Client: The target is a bacterial CobQ/CobB/MinD/ParA nucleotide binding domain-containing protein: MLILVGGEKGGSGKSCLAQNIAVHLKTSLNANILMVDCDPQRTTSDWIQARNEDESLPGINCIQLYGKIRKDLLSLEGGYDFVIVDCGGQDNLAMRAAMSVAKYVLIPLRPKRRDLKTLPHMEDMLSTCKMVNPKMVASFVITQCPALPSQVQRILDAKDVCRSFGLHVLDSVTFSRNIYDDSEESGRSVIEIEQDGKAAAEIAAIVDELFAIQQEDSHEFN

The starting binder is this nanobody: QVQLQESGGGLVQAGGSLRLSCAKSGRTSGLNTMGWFRQAPGKEREFVAAIILGIGFTNYADSVKGRFTILRDKGMNTAYLQMNSLEPEDTAVYYCAAGSVSAFYYPTYAFWGQGTQVTVSS

The predicted pose of the binder on its target:
């Protein structure tokens, strides 16, 4: 099964989200995970390298792919329970290729105007890819939300903007928390840093909600 | 708020088959994992099988592998347990449970059904 964590705007927490989802799935499901890093900055590849040097942590396989990766992704999918693609707007060919084969597409956005400005282009890309990949389930998630109660309307407004384009957005969010920065620097997930913490609960809720999205397509598995 | 309704239990001869079903209703958001457990008289409740409804991931106890199959409906509200080649040792009350994705491998289910009796005669 292929999961794309994608988006056009840098700094929305795409790599952090992909890394934390990967560990959550590995630990919760005892799953074989492959991470595919499509970012020339190697953020996820370097994170995995740091992780695999720590013998106290279960290892995760990671490869780098760029450009026209559709055939590579199809050949790799059979070897793992999950293939998690971390792909940004800098490699639009790789992101479209991943959307063409993905079961799930998760796109983080901060509750900021600069992030929300990407929605018209993202809607167009998702609509086009949905025509060639009807099984695709896509959703947005609002990330790095302000924790102050007085700022909650910004989160709700961002979700409303997503819905105004006919786009699905999760109820679950991530809040701005230092533990996510600590996770990015250490090769450890937020679950491994603080198992019963609020950040771990945010990742768990995102995965639960993503997997619960139902399509209008006619038939389910037996 | 969450209700789990088991059905399909009964009496069957050894070597026979039964299909259990469990439907969830109410506020079921986030309850992606459905599991089957069983408890024989004088024994502790033991895991039988689990499925993640959204993705079709399955897990089985070693004692039932190859004989039992967990299935889901297209509406993702019902799990089924197809039990083939039943043995007298399979006699138990079978319980349905529901939880998050995290409950799949480490069975800390939040919601439980009332149970359905399965009796396998020799």
């Amino acid at each position: 099964m292929l999961i794309l964590v994608g988006g056009e705007k840098g700094g929305s927490g795409k790599s952090c989200l992909a890394q934390n989802i990967a560990v959550h799935l590995k630990t919760s499901l005892n799953a074989n995970i492959l991470m595919v890093d499509c970012d020339p900055q190697r953020t996820t590849s370097d994170w995995i390298q740091a992780r695999n040097e720590d013998e106290s942590l279960p290892g995760i396989n990671c490869i780098q792919l760029y450009g026209k990766i559709r055939k590579d992704l199809l050949s790799l999918e059979g070897g793992y329970d999950f293939v998690i693609v971390d792909c940004g707007g800098q490699d639009n060919l790789a992101m479209r290729a991943a959307m063409s084969v993905a079961k799930y597409v998760l796109i983080p956005l901060r509750p900021k105007r600069r992030d929300l400005k990407t929605l018209p282009h993202m809607e167009d890309m998702l609509s086009t890819c949905k025509m060639v990949n009807p099984k695709m389930v896509a959703s947005f998630v609002i990330t790095q939300c302000p924790a102050l109660p007085s700022q909650v309307q910004r989160i709700l407004d961002a979700k409303d903007v997503c819905r105004s384009f006919g786009l699905h957005v999760l109820d679950s969010v991530t809040f701005s928390r230092n533990i996510y920065d600590d996770s990015e620097e250490s090769g450890r997930s937020v679950i491994e840093i603080e198992q019963d913490g609020k950040a771990a609960a945010e990742i768990a809720a995102i995965v639960d909600e993503l997997f619960a999205i139902q399509q209008e397509d006619s038939h389910e598995f037996n | 708020q969450v209700q789990l309704q088991e059905s399909g239990g009964g009496l069957v001869q050894a070597g026979g088959s039964l299909r259990l079903s469990c439907a969830k209703s109410g506020r079921t958001s986030g309850l992606n994992t459905m599991g089957w457990f069983r408890q024989a008289p004088g024994k502790e409740r033991e895991f039988v099988a689990a499925i993640i409804l959204g993705i079709g991931f399955t897990n089985y106890a070693d004692s039932v592998k190859g004989r039992f199959t967990i299935l889901r409906d297209k509406g993702m509200n019902t799990a089924y347990l197809q039990m083939n080649s039943l043995e007298p040792e399979d006699t138990a009350v079978y319980y349905c449970a529901a939880g998050s994705v995290s409950a799949f491998y480490y069975p800390t289910y939040a919601f439980w059904g009332q149970g359905t009796q399965v009796t396998v005669s020799s």

Where do they meet?

Consultant: At a largely hydrophobic target patch formed by helical Leu29, Phe211 and Ala212 and strand residues Met1, Phe82 and Tyr104, with polar Asn30, Asp81 and Asp208 alongside. The nanobody reaches it mainly through Asn32 in CDR1, Ile52, Ile55 and Phe57 in CDR2, and Val101, Phe104 and Tyr105 in CDR3. Numbering is sequential along each chain, not an antibody scheme. All structures and outcomes here are computed, not measured.

Client: What do F57L and S102Y do?

Consultant: They are predicted to impair binding severely. In the starting binder, Phe57 rests on target Asp81 and Phe82, while Ser102 grazes target His24 and Ser28. The candidate has no reliable pose, so either the lost ring or the added bulk could be responsible.

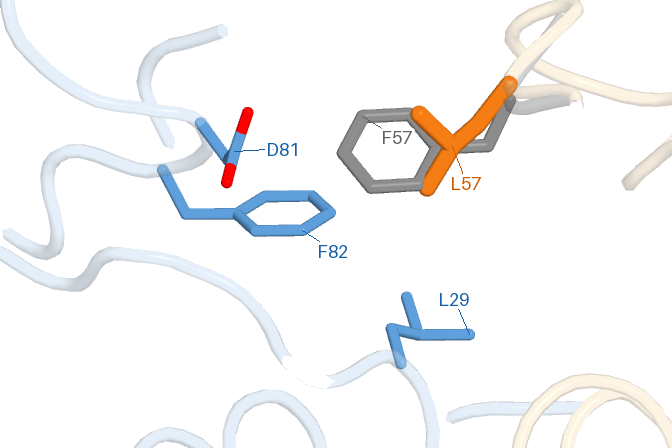
F57L overlaid on the earlier pose, with the old side chain gray, the new one orange, and target Leu29, Asp81 and Phe82 blue. Here and below, any dashes link polar atoms that lie close in one sampled model; the description keeps to bonds found in a majority of the models.

Client: And G54W with F57R, both in CDR2?

Consultant: That pair is computed to be strongly unfavorable, and no convincing placement emerges. Binder Gly54 only brushes target Tyr104 and Phe211. Tryptophan may crowd that spot, while arginine would bring a charge to the ring of target Phe82.

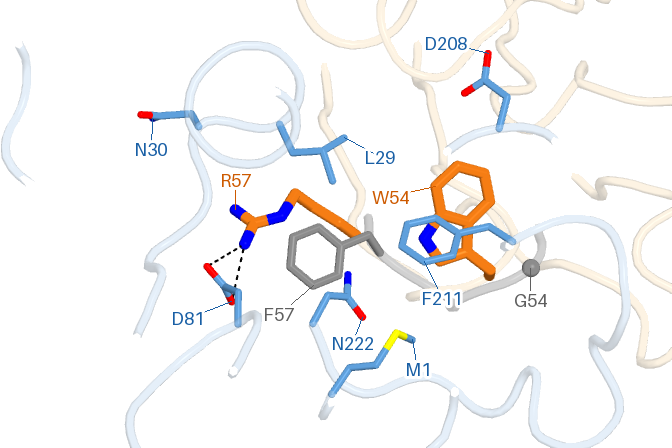
G54W and F57R, with target residues including Leu29, Asp81 and Phe211.

Client: What about G30Y and N32V in CDR1?

Consultant: These are predicted to improve binding, and the candidate becomes the working design. Binder Gly30 hardly reaches target Asp208, whereas Tyr30 hydrogen-bonds to target Asp171 and lies against Glu209. Binder Asn32 bonds to the target's Asp208 backbone and touches Phe211 and Ala212; valine instead packs against Asp208 and Ala212. Longer reach and nonpolar packing may both contribute.

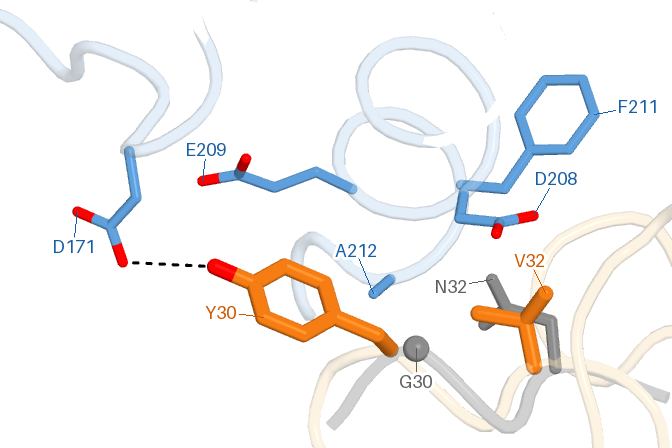
G30Y and N32V beside target Asp171, Asp208, Glu209, Phe211 and Ala212.

Client: How do F104I and Y105T fare in CDR3?

Consultant: They are computed to be unfavorable. Isoleucine keeps the phenylalanine's contact with target Leu29, but binder Tyr105 covers target Leu29 and Asn30, and threonine finds no lasting partner. The shorter side chain probably leaves that edge uncovered.

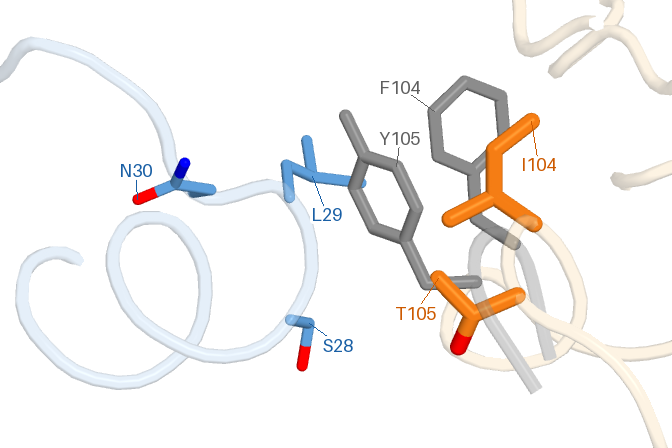
F104I and Y105T near target Ser28, Leu29 and Asn30.

Client: What happens with V32S and I52V?

Consultant: The pair is predicted to improve binding, and both are carried forward. Binder Ser32 gives up target Ala212, but hydrogen-bonds to Asp208 and touches Phe211. In CDR2, position 52 switches from target Leu29 to Phe211. The binder also gains hydrogen bonds from Gly54 to target Phe211 and Ser100 to target Asp208, while its framework loses target Gln214. With so much adjusting, neither mutation can take sole credit.

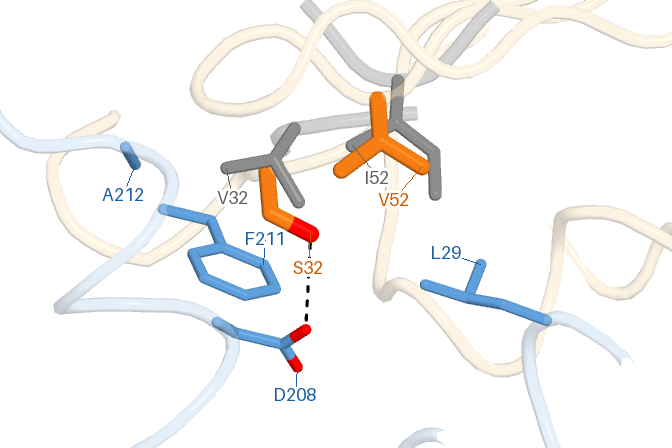
V32S and I52V with target Leu29, Asp208, Phe211 and Ala212.

Client: And S32V, restoring valine, with S100A in CDR3?

Consultant: This candidate is computed to be favorable and becomes the working design. Both serines lose their hydrogen bonds to target Asp208; valine packs against Asp208 and Ala212, and alanine only skims Asp208. Binder Gly54 loses its backbone bonds too, but Val52 and Val101 now meet target Leu29, and binder Ile55 regains target Tyr104. Hydrophobic packing seems to outweigh bonds for which water competes.

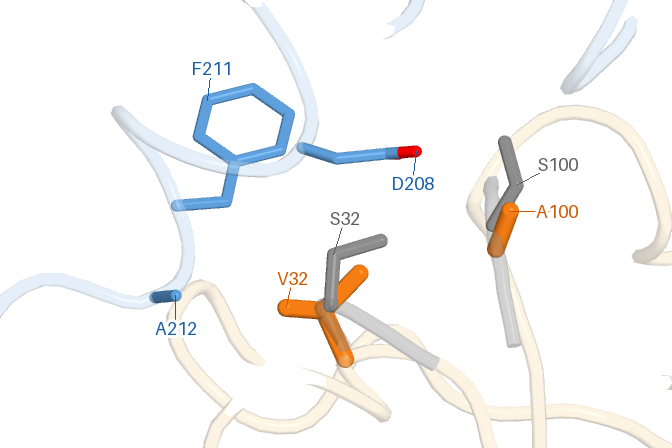
S32V and S100A beside target Asp208, Phe211 and Ala212.

Client: What comes of G54Y with Y105N?

Consultant: Together they are predicted to impair binding. Unlike glycine, binder Tyr54 lies along target Phe211, Ala212 and Gln215 and hydrogen-bonds to Gln214. However, binder Tyr105 packs against target Ser28, Leu29 and Asn30 and bonds to the Leu29 backbone, whereas asparagine offers only a bond to the Ser28 backbone. That loss may exceed any gain in CDR2.

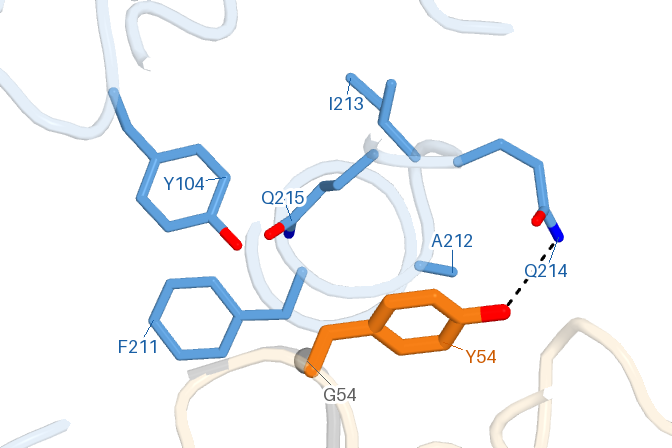
G54Y among target residues including Phe211, Ala212, Gln214 and Gln215.

Client: How about F57Q and Y105D?

Consultant: The computed effect is highly unfavorable, with no dependable pose. Both original rings touch target Leu29 in the working design. Polar replacements would cover it poorly, and an aspartate is costly to bury.

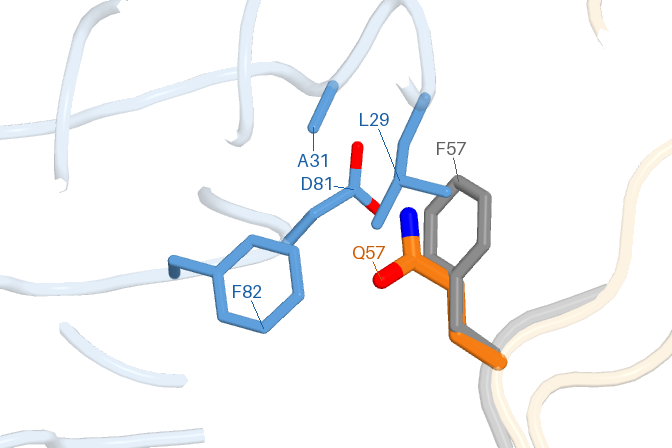
F57Q overlaid on the earlier pose, with target Leu29, Ala31, Asp81 and Phe82.

Client: What do V32F and I51V give?

Consultant: They are predicted to impair binding greatly, and the candidate cannot be placed with confidence. Binder Val32 fits against target Asp208 and Ala212, where phenylalanine may be too large. Binder Ile51, in CDR2, has no persistent target contact to lose.

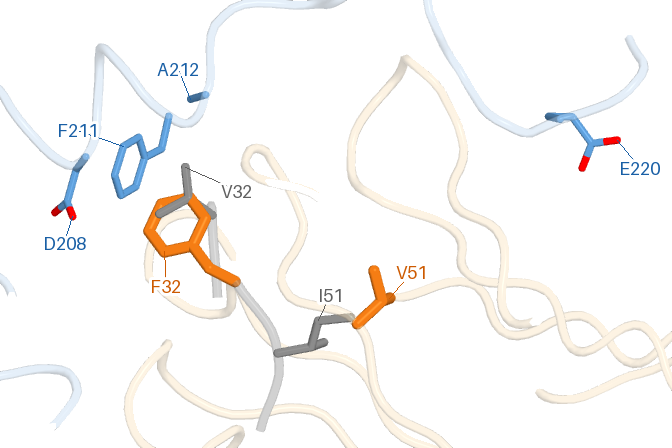
V32F and I51V with target Asp208, Phe211, Ala212 and Glu220.

Client: And I51V paired with T58S?

Consultant: Predicted binding is essentially unchanged, so the working design stays. Neither CDR2 position holds a target contact before or after. Since I51V is tolerated here, V32F is the likelier culprit in the previous candidate.

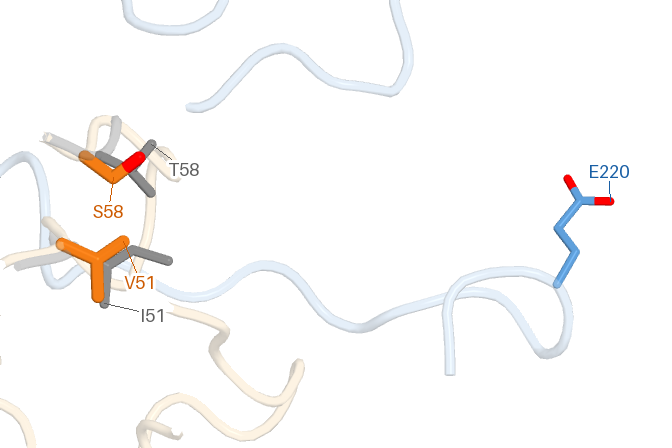
I51V and T58S, shown with target Glu220.

Client: What about I55V and V101T?

Consultant: These are computed to be very unfavorable. Binder Ile55 spans target Met1, Phe82, Tyr104 and Phe211, and the shorter valine misses Phe82. Binder Val101 packs against target Leu29 and Phe211, its backbone bonding to Asp208; threonine, similar in shape but polar, merely grazes Asp208. The pose shifts and binder Tyr105 leaves target Leu29. New hydrogen bonds from binder Ser102 and Phe104 apparently cannot compensate.

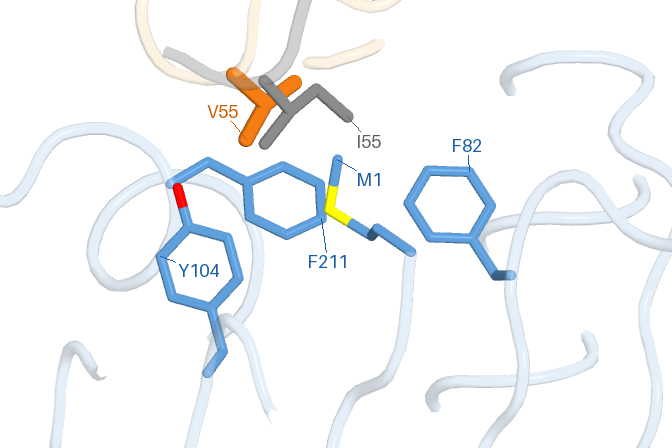
I55V beside target Met1, Phe82, Tyr104 and Phe211.

Client: How does F57S with V101Y turn out?

Consultant: It is predicted to impair binding sharply, leaving no trustworthy pose. Serine removes the ring that meets target Leu29, Asp81 and Phe82, while tyrosine may overfill valine's space by target Leu29 and Phe211.

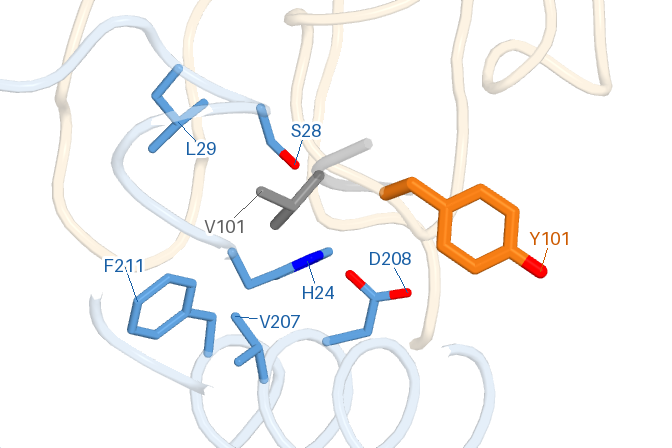
V101Y overlaid on the earlier pose, with target residues including Leu29, Asp208 and Phe211.

Client: And G56D with A100S?

Consultant: The pair is computed to be about neutral and is not kept. Binder position 56, in CDR2, makes no stable contact as either residue, and position 100 just brushes target Asp208 either way. This hints that the earlier gain from S32V and S100A owes more to the valine.

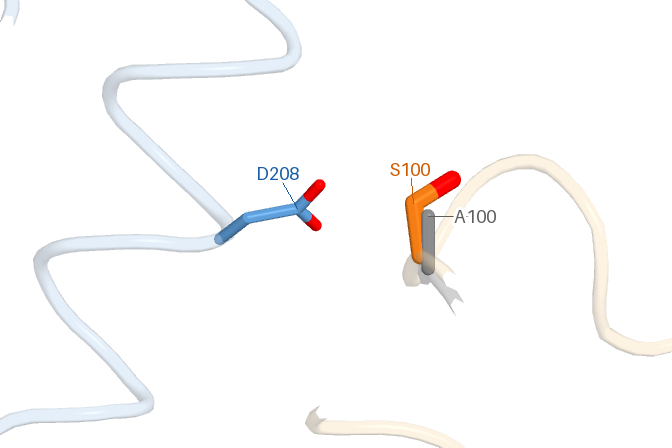
A100S next to target Asp208.

Client: What is the effect of V32R and F57M?

Consultant: They are computed to be strongly unfavorable, and the binder finds no clear placement. Arginine might pair with target Asp208 in principle, but may not fit where valine sits. Methionine is hydrophobic, yet lacks the flat face that phenylalanine presents to target Leu29 and Phe82.

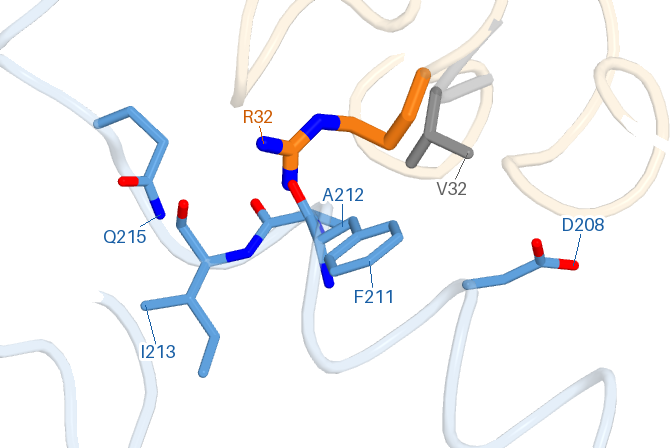
V32R overlaid on the earlier pose, with target residues including Asp208, Phe211 and Ala212.

Client: What about G54S with F57L?

Consultant: This combination is predicted to impair binding heavily. Binder Ser54 turns glycine's light touch on target Phe211 into packing and a hydrogen bond to its backbone. But binder Leu57 keeps only target Leu29, losing Asp81 and Phe82. Binder Val52 also leaves target Leu29, and binder Tyr105 loses its bond there. The missing ring is a plausible cause, though it is not isolated.

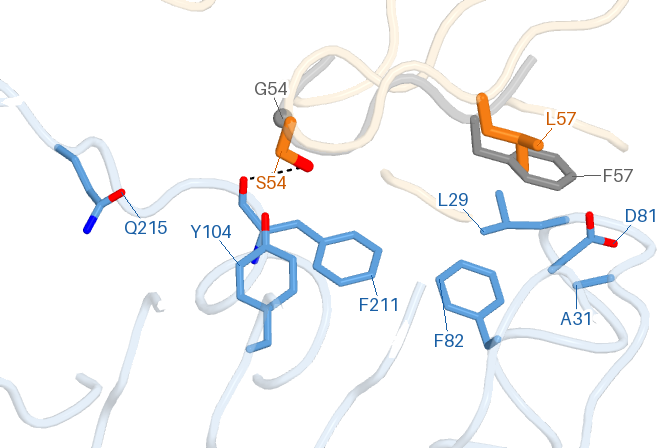
G54S and F57L among target residues including Leu29, Asp81, Phe82 and Phe211.

Client: And V32I with V101A?

Consultant: The result is computed to be highly unfavorable. Binder Ile32 retains target Asp208 but not Ala212. Binder Ala101 loses valine's packing on target Leu29 and Phe211 and its backbone bond to Asp208. The pose moves, taking binder Val52 and Tyr105 off target Leu29, which suggests that Val101 helps seat both loops.

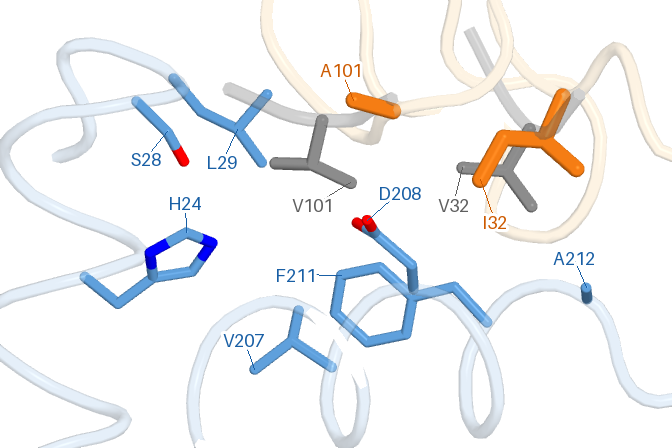
V32I and V101A with target residues including Leu29, Asp208, Phe211 and Ala212.

Client: Which design is best overall?

Consultant: The one carrying G30Y, N32V, I52V and S100A. It is predicted to bind far better than the start, with a confidently modelled interface: QVQLQESGGGLVQAGGSLRLSCAKSGRTSYLVTMGWFRQAPGKEREFVAAIVLGIGFTNYADSVKGRFTILRDKGMNTAYLQMNSLEPEDTAVYYCAAGAVSAFYYPTYAFWGQGTQVTVSS

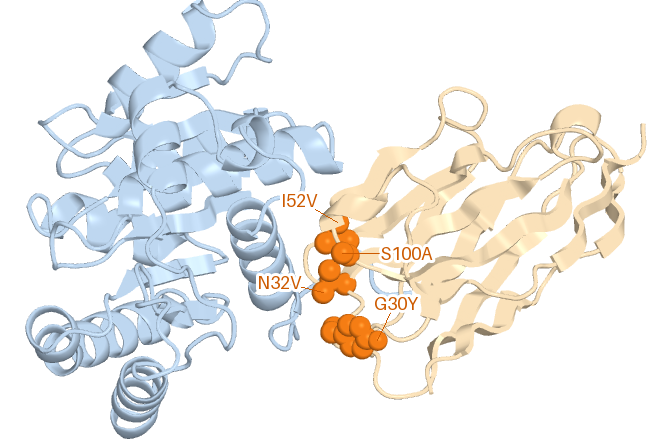
The final complex, with the target pale blue, the binder pale orange and side chains that differ from the start as orange spheres.

Client: So what does this target want from a binder?

Consultant: The predictions favor closely fitted hydrophobic cover over target Leu29, Phe82 and Phe211. On the binder, that means aromatic Phe57 and Tyr105, the reach of Ile55, and compact, nonpolar Val101 with its backbone bond to target Asp208. Binder Val52 and Phe104 complete the packing around target Leu29. Binder position 32 suits a small side chain, apparently valine most, though serine is accommodated. Binder Tyr30 arrives in a favorable pair, but is not among the final design's main contacts.

Candidates are predicted to suffer when they remove the ring at binder position 57 or 105, enlarge 32, or change the size or polarity of 101, while the mutations tried at 51, 56, 58 and 100 seem to matter little. Replacing binder Gly54 never accompanies a gain either. Because the mutations come in pairs, these preferences are inferences, but the predictions generally favor preserving the hydrophobic fit over trading it for extra hydrogen bonds.